# Fitting an antibody to the polar loops of a Kyanoviridae virion structural protein

A surface made largely of small, polar residues offers little hydrophobic area to bury, and each polar group that a partner strips of water needs a hydrogen bond in return. This is the problem posed by a loop-rich site on a virion structural protein from Kyanoviridae, approached here with an antibody Fv.

Target sequence: MAITPLNVFRTIRHQVTTSTVGVYTAPANVASIVLGAYAANVSTGIATVTASHYRGTDGLGEIAVVNNIKIPTNDTLSMIDGKLILETDDEFRISASADSTVELTLNILETAKQ

Starting Fv: VH: EVQLQQSGPELVQPGASVKISCKTSGYSITRYAMHWVKQSHGKSLEWIGGINPRHDYTSYKQSFKDKATLTVDKSSSTAYMELNSLTSEDSAVYYCATESGDYWGQGTLVTVSA VL: DILLTQSPAILSVSPGERVSFSCRASQSVDDFLHWFQQRINGSPRLLIEYASNLASGIPSRFSGSGSGTDFTLTINSVESEDIADYYCQQQREIKWTFGSGTKLEIK

This is the structural model for those sequences.
Amino acid sequence: MAITPLNVFRTIRHQVTTSTVGVYTAPANVASIVLGAYAANVSTGIATVTASHYRGTDGLGEIAVVNNIKIPTNDTLSMIDGKLILETDDEFRISASADSTVELTLNILETAKQ
Amino acid sequence: EVQLQQSGPELVQPGASVKISCKTSGYSITRYAMHWVKQSHGKSLEWIGGINPRHDYTSYKQSFKDKATLTVDKSSSTAYMELNSLTSEDSAVYYCATESGDYWGQGTLVTVSA
Amino acid sequence: DILLTQSPAILSVSPGERVSFSCRASQSVDDFLHWFQQRINGSPRLLIEYASNLASGIPSRFSGSGSGTDFTLTINSVESEDIADYYCQQQREIKWTFGSGTKLEIK
């Protein structure tokens, strides 16, 4: 009998664009916990970032985690304080004011539902 | 206090190259991006490009991609712009400026003799 | 590229008058619109950042307003030291764009 790990840590790495992208979709049968969400501006000017929690089943769609918040060049924004929960099929979505400006690191714990 | 001190005027022949310096003081040169701006006599300001010395990123206006090269020497806290293949259309005052435009150099006049 | 259109090209006013400078962007720049002053033979000087925020050391007679595509710089009582060219500038797409400028003359 194979033993499936109860906890899986994931890091999502993403080069943010002006298009909103769901960079992570929570799988079924796990609770997905965003432990950290960092947006770093590596460009030559101020960029903004928008990140949202998306749920397609409750009629609300995207709910902002951060909305059009400015990040100075060489600075990093921690977009959450504490933990953000993603349930089955929920997404973490992100966009920036310009392409090639913001790099995302997203740290996730997936823990099995009993 | 923040200061940007540019090199002195240049009188050059067509086809030559010139390298303009912008020495920074009062802040770490890797803290902010540096931008370069052209102003032909009696004309508006024209952005050339910017450089982020922490990440070695450069961004250029398309018309300057083959004309200008931006570099930074971190050890001397000096930014440089090299202009190649000079023509009379390159005769202008060239400015360096910090990321937000808070501080500007005094300008460097480049005259390309006909 | 985002284009910035400034109008008028020249403003001629008397000392103490209120004057307004117009800047229109070809597409929304949100509040990433800045205003610069350039006196004859001088470097550009930041006056207003992010549409309405007065830069450090700038007299309170200067103010900015607007968002999106339509922006205004105002001097509520012009002084002789205000003779200069005035430029709007956007940074929304990382690339800088300047308007063509408005020259302020004092009668």

Residues are numbered sequentially along each chain, not by an antibody convention. All structures and outcomes here come from computation, and none reflects a measured affinity.

At the start, the heavy chain meets target Val42, Ser43, Thr44, Thr73 and Asn74. The light chain covers target Gly45, Ile46, Thr48, Lys70, Ser97 and Thr101. Each variant is built on and compared with the template, meaning the best design so far.

## 1. Heavy-chain A33L + R54K

Heavy-chain Ala33, in CDR-H1, rests against target Thr44, while Arg54, in CDR-H2, lies along target Asn74. Replacing them with leucine and lysine is predicted to be deleterious, and the starting design remains the template.

The variant cannot be placed reliably on the target, so its contacts are unknown. Leucine may be too large for a space that suits a methyl group, although the lysine could also be responsible.

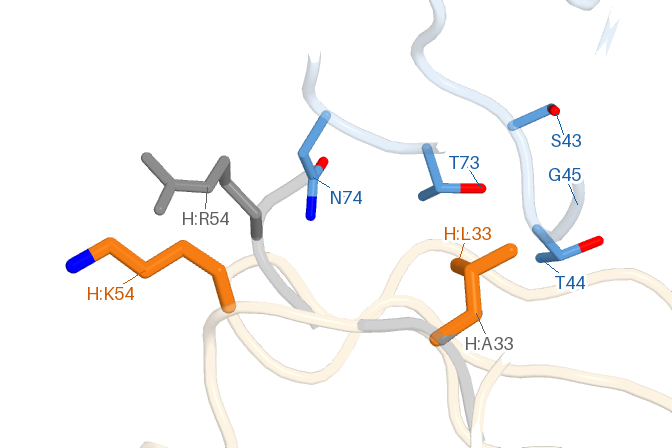
Heavy-chain A33L + R54K is laid onto the template's pose beside target Thr44 and Asn74, with old side chains in gray, new ones in orange and target residues in blue. Here and below, any dashes link polar atoms that lie close in one sampled model; the discussion ignores those that don't recur across predictions.

## 2. Heavy-chain Y57W + light-chain Y50I

Heavy-chain Tyr57, in CDR-H2, covers target Val42. Light-chain Tyr50, in CDR-L2, lies against target Ile46 and Lys70. The pair of edits is predicted to be deleterious and is dropped.

No dependable binding geometry emerges. A larger indole may fit poorly beside Val42, or isoleucine may fail to span the surface that the light-chain ring covers.

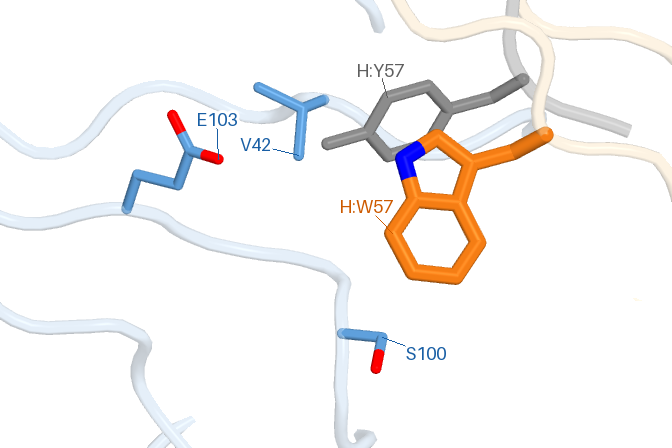
Heavy-chain Y57W is shown with target Val42, Ser100 and Glu103.

## 3. Heavy-chain H55N + E99D

Heavy-chain His55, in CDR-H2, touches target Val42 and hydrogen-bonds to Asn74. Heavy-chain Glu99, in CDR-H3, lies against target Thr73 and bonds to both its side chain and its backbone. Shrinking both residues is predicted to be neutral, so the template stands.

The new Asn55 hydrogen-bonds to the backbone of target Val42, while Asp99, a methylene shorter than glutamate, scarcely reaches Thr73. A gain at one position may offset a loss at the other.

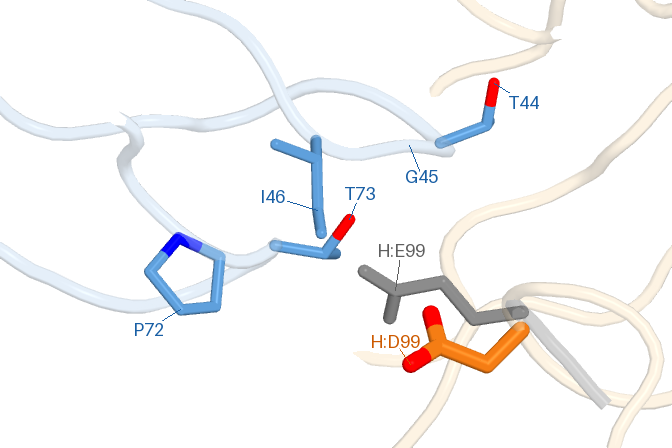
Heavy-chain E99D is shown near target Thr44, Ile46, Pro72 and Thr73.

## 4. Heavy-chain I51L + N52E

In CDR-H2, Ile51 only grazes target Thr44. Its neighbour Asn52 hydrogen-bonds to target Asn74 and to the backbone of Val42 and Ser43. This variant is predicted to be deleterious, and neither edit is kept.

Its position on the target is uncertain. A plausible cause is that an asparagine amide both donates and accepts hydrogen bonds, whereas the longer, charged glutamate side chain only accepts them. A contribution from the leucine cannot be excluded.

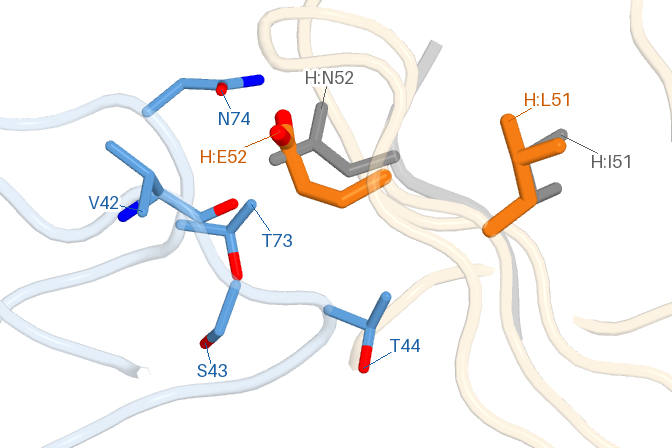
Heavy-chain I51L + N52E is laid onto the template's pose near target Val42, Ser43, Thr44 and Asn74.

## 5. Heavy-chain Y57R + light-chain D30E

Heavy-chain Tyr57 sits on target Val42, and light-chain Asp30, in CDR-L1, makes only marginal contact with target Asn68. Together the edits are predicted to be beneficial, and the variant becomes the template.

Arg57 preserves the Val42 contact and adds a salt bridge to target Glu103, while Glu30 reaches far enough to hydrogen-bond to Asn68. Target Thr44 also gains packing from heavy-chain Asn52 and a hydrogen bond from heavy-chain Ser59. Both new side chains seem to help by reaching polar partners at the edge of the site, but their shares cannot be separated.

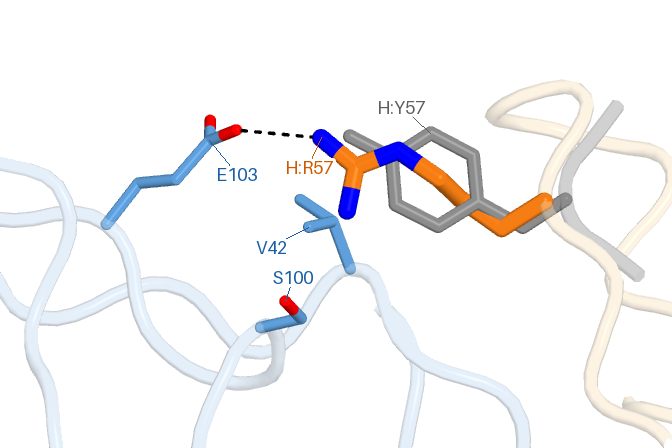
Heavy-chain Y57R is shown with target Val42, Ser100 and Glu103.

## 6. Light-chain F32I

Phe32, in CDR-L1, spreads its ring across target Ile46, Thr48 and Lys70. Isoleucine here is predicted to be beneficial and is carried into the template.

Ile32 touches only Lys70, so the contacts alone do not explain the gain. Perhaps the smaller side chain lets the surrounding interface settle more comfortably.

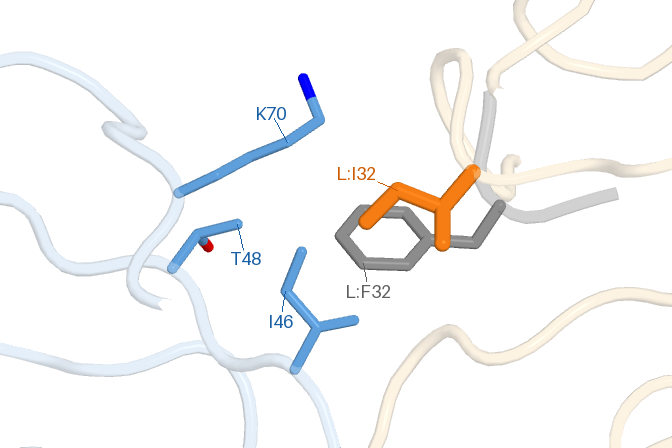
Light-chain F32I is shown against target Ile46, Thr48 and Lys70.

## 7. Heavy-chain R31K + light-chain I94R

Heavy-chain Arg31, in CDR-H1, hydrogen-bonds through its own backbone to target Asn74. Light-chain Ile94, in CDR-L3, nestles against target Gly45 and Thr101. The combination is predicted to be strongly deleterious and is discarded.

The modelled complex is too uncertain to interpret. Because lysine retains both the charge and the backbone of Arg31, suspicion falls on Arg94, which brings a long, charged group to a place of nonpolar packing.

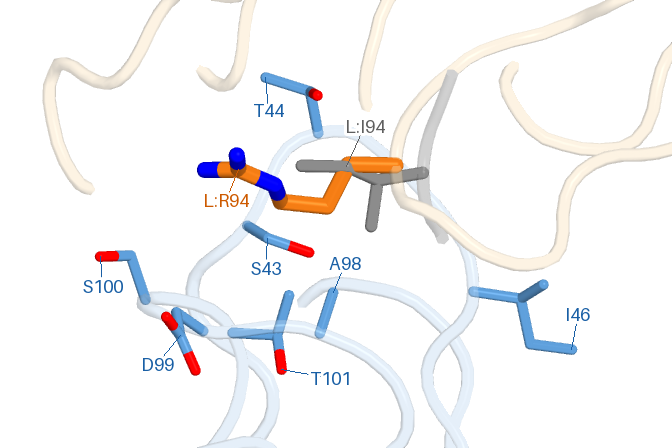
Light-chain I94R is shown among target Thr44, Ile46, Ala98 and Thr101.

## 8. Light-chain I94F

The same Ile94, in contact with target Gly45 and Thr101, is now changed alone to an aromatic residue. This edit is predicted to be strongly deleterious, leaving the template unchanged.

Phe94 keeps both contacts and adds target Ala98, so no lost contact accounts for the result. In this template, making room for a rigid ring may strain the loop or its surroundings.

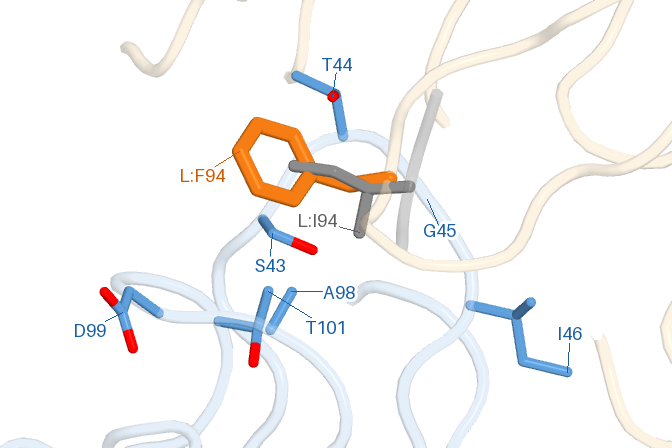
Light-chain I94F is shown among target Thr44, Gly45, Ala98 and Thr101.

## 9. Heavy-chain R57S + light-chain D31E

In the current template, heavy-chain Arg57 lies on target Val42, pairs with Glu103 and hydrogen-bonds to the backbone of Ser100. Light-chain Asp31, in CDR-L1, forms a salt bridge with target Lys70. The predicted effect of these edits is deleterious, and they are set aside.

Glu31 maintains the bridge to Lys70. Ser57 finds a hydrogen bond to the Val42 backbone but gives up the arginine's interactions, which is the likelier source of the loss.

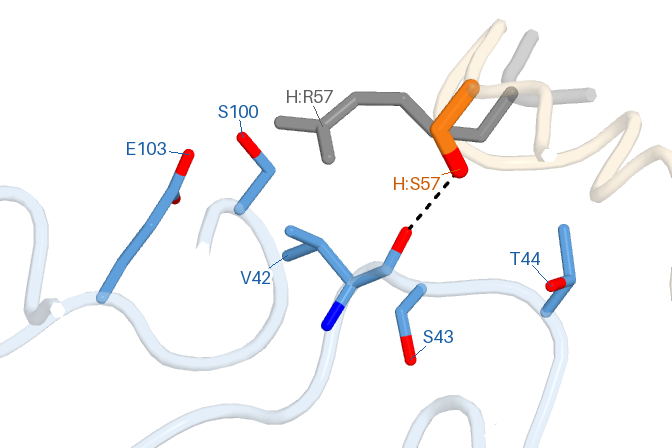
Heavy-chain R57S is shown near target Val42, Ser100 and Glu103.

## 10. Heavy-chain I51T + N52G + S59V + light-chain D31E

In CDR-H2, Ile51 brushes target Thr44, and Ser59 both touches it and hydrogen-bonds to it. Heavy-chain Asn52 also lies against Thr44 while linking target Val42, Ser43 and Asn74. Light-chain Asp31 pairs with target Lys70. Changing all four is predicted to be strongly deleterious, and the template is retained.

No trustworthy arrangement of the complex is found. Glycine removes an amide and valine a hydroxyl, so the polar network around the Thr44 loop probably suffers, though no single edit can be blamed.

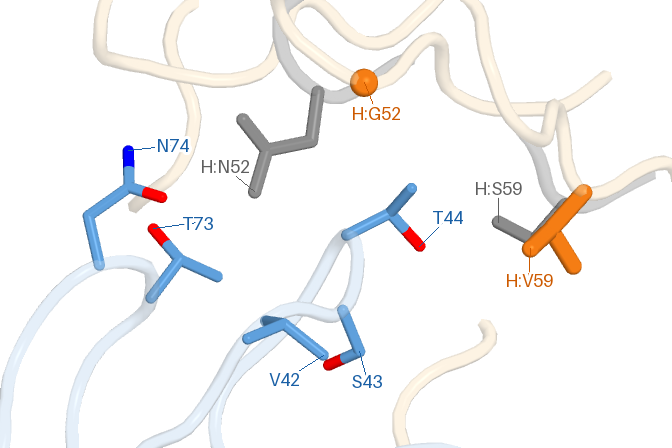
Heavy-chain N52G + S59V is laid onto the template's pose beside target Val42, Ser43, Thr44 and Asn74.

## 11. Heavy-chain N52R

This edit isolates heavy-chain Asn52, the link between target Asn74 and the backbone of Val42 and Ser43. Arginine in its place is predicted to be strongly deleterious and is not adopted.

The variant has no well-defined placement. Arginine donates hydrogen bonds readily, but is probably too long for these partners. Along with the glutamate and glycine variants, this suggests that the position needs a compact, neutral amide.

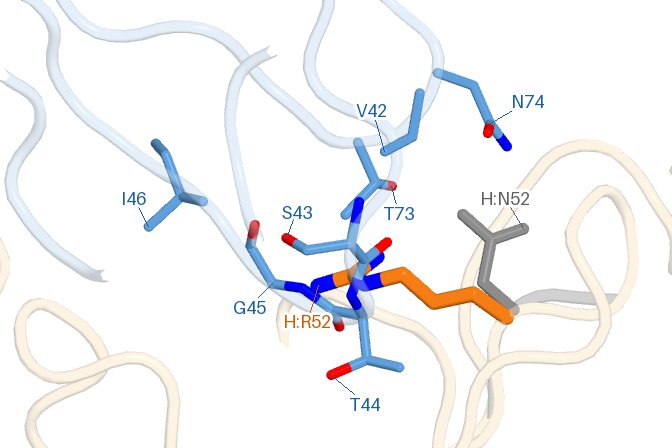
Heavy-chain N52R is laid onto the template's pose near target Val42, Ser43, Thr44 and Asn74.

## 12. Heavy-chain T30A + Y32L + H35Y + light-chain E93D

In CDR-H1, the backbone of Thr30 bonds to target Asn74, which Tyr32 only skims. Heavy-chain His35 rests on target Thr44 and bonds to its backbone. Light-chain Glu93, in CDR-L3, lightly touches target Ser97 and Ala98. The set is predicted to be deleterious and goes no further.

Tyr35 reproduces the histidine's contacts and Leu32 stays marginal, but Ala30 and Asp93 have no persistent partner. Heavy-chain Ala33 and Asn52 also lose their packing against Thr44. The larger tyrosine may nudge that loop away, although the other edits could contribute.

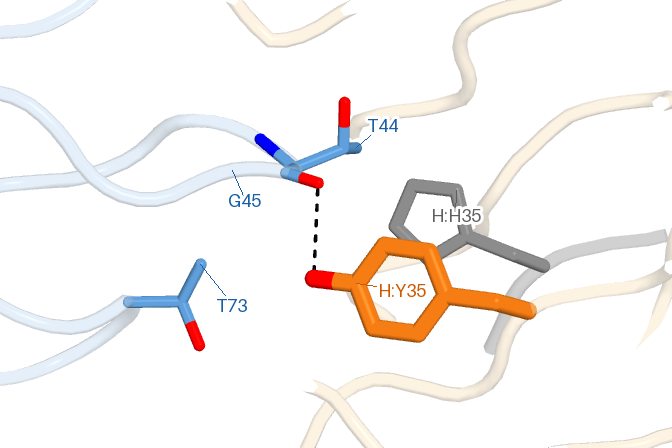
Heavy-chain H35Y is shown with target Thr44, Gly45 and Thr73.

## 13. Heavy-chain G50A + light-chain I32M

Heavy-chain Gly50, in CDR-H2, lies just within reach of target Thr44, and light-chain Ile32 leans on target Lys70. These edits are predicted to be neutral and are not retained.

Ala50 remains marginal, while Met32 shifts to target Ile46. CDR-H1 gains contacts with target Pro72, Thr73 and Asp75. Against this, heavy-chain His35 loses its packing on Thr44, heavy-chain Asn52 its bond to Val42, and light-chain Tyr50 its contact with Ile46. The exchanges appear to cancel.

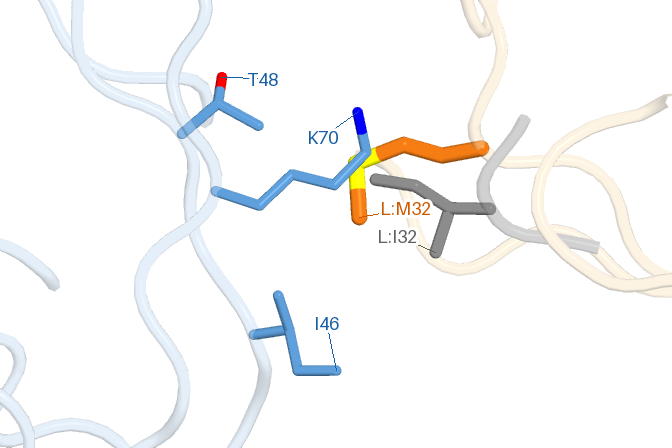
Light-chain I32M is shown against target Ile46, Thr48 and Lys70.

## 14. Heavy-chain R31K + H55N + E99D + light-chain K95P

The backbone of heavy-chain Arg31 bonds to target Asn74. Heavy-chain His55 contacts target Val42 and Asn74, and heavy-chain Glu99 holds target Thr73. Light-chain Lys95, in CDR-L3, has no lasting contact with the target. This combination is predicted to be beneficial, and all four edits enter the template.

Asn55 bonds to the Val42 backbone and Asp99 to Thr73, while Lys31 only brushes Thr73 and Asn74. Pro95 has no steady partner, yet its light-chain neighbours change roles: Trp96 now lies on target Gly45, and Ile94 leaves Gly45 and Thr101. Since H55N + E99D is neutral in an earlier template, reshaping of CDR-L3 by the conformationally restricted proline is an attractive explanation, but no variant isolates it.

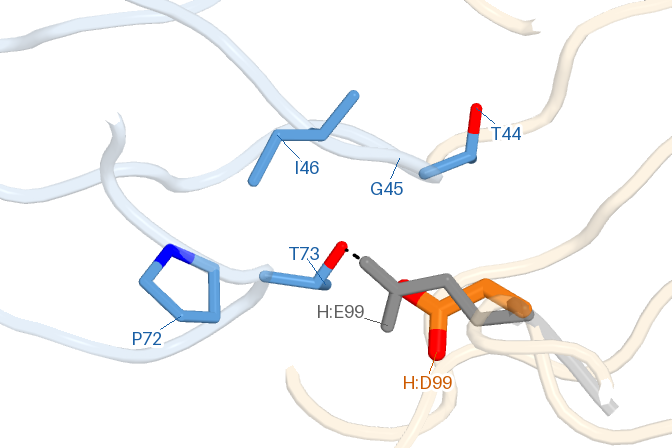
Heavy-chain E99D is shown near target Thr44, Ile46, Pro72 and Thr73.

## 15. Heavy-chain S28T + light-chain I94F

Neither heavy-chain Ser28, in CDR-H1, nor light-chain Ile94 consistently touches the target in this template. Editing both is predicted to be beneficial, and the variant becomes the template.

Thr28 stays out of contact, whereas Phe94 settles against target Thr44. The ring is therefore the likelier contributor, though an indirect effect of Thr28 remains possible. The contrast with variant 8 suggests that the loop containing Pro95 presents phenylalanine to a part of the target that can accommodate it.

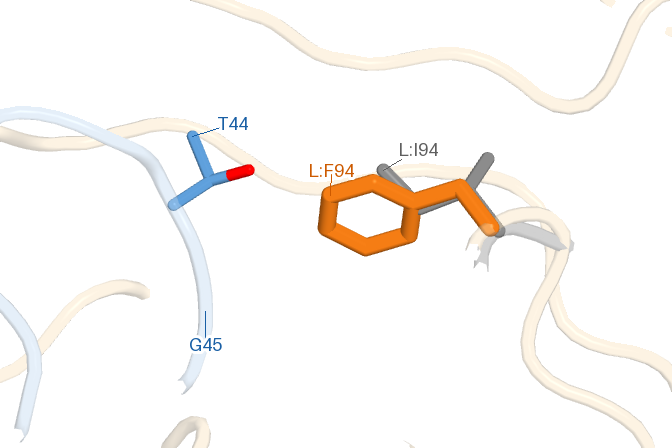
Light-chain I94F is shown with target Thr44 and Gly45.

## What the site asks of a binder

Variant 15 is the best design overall. It carries heavy-chain S28T + R31K + H55N + Y57R + E99D and light-chain D30E + F32I + I94F + K95P. It is predicted to be far better than the start, with moderate confidence in the modelled interface.

Final Fv: VH: EVQLQQSGPELVQPGASVKISCKTSGYTITKYAMHWVKQSHGKSLEWIGGINPRNDRTSYKQSFKDKATLTVDKSSSTAYMELNSLTSEDSAVYYCATDSGDYWGQGTLVTVSA VL: DILLTQSPAILSVSPGERVSFSCRASQSVEDILHWFQQRINGSPRLLIEYASNLASGIPSRFSGSGSGTDFTLTINSVESEDIADYYCQQQREFPWTFGSGTKLEIK

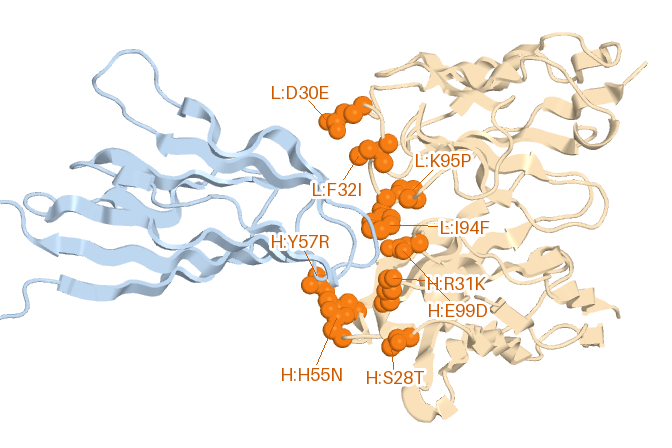
The final complex is shown with the target in pale blue, the binder in pale orange and side chains that differ from the start as orange spheres.

The predictions favor compact hydrogen-bonding side chains around the target loop from Val42 to Thr44. Heavy-chain Asn52 has the clearest support, and is accompanied by His35, Asn55 and Ser59, with a small Ala33 for packing. On the adjacent target loop, an acidic residue at heavy-chain 99 engages Thr73, while heavy-chain Arg54 and the Thr30 backbone meet Asn74.

Farther out, they favor polar side chains with sufficient reach. Heavy-chain Arg57 spans target Val42 and the Ser100 backbone, although its bridge to Glu103 is absent from the final model. Light-chain Glu30 reaches target Asn68. Target Lys70 takes a countercharge from light-chain Asp31 and packing from light-chain Tyr50 and Ile32, the latter preferred to phenylalanine. Light-chain Phe94 and Trp96 provide aromatic cover for target Thr44 and Gly45.

The predictions argue against replacing heavy-chain Asn52 and, less directly, against extra bulk at heavy-chain 33 or 35, serine at heavy-chain 57 and arginine at light-chain 94. Phenylalanine at light-chain 94 is favored only in the later template that includes Pro95, so it is best chosen together with the loop that presents it.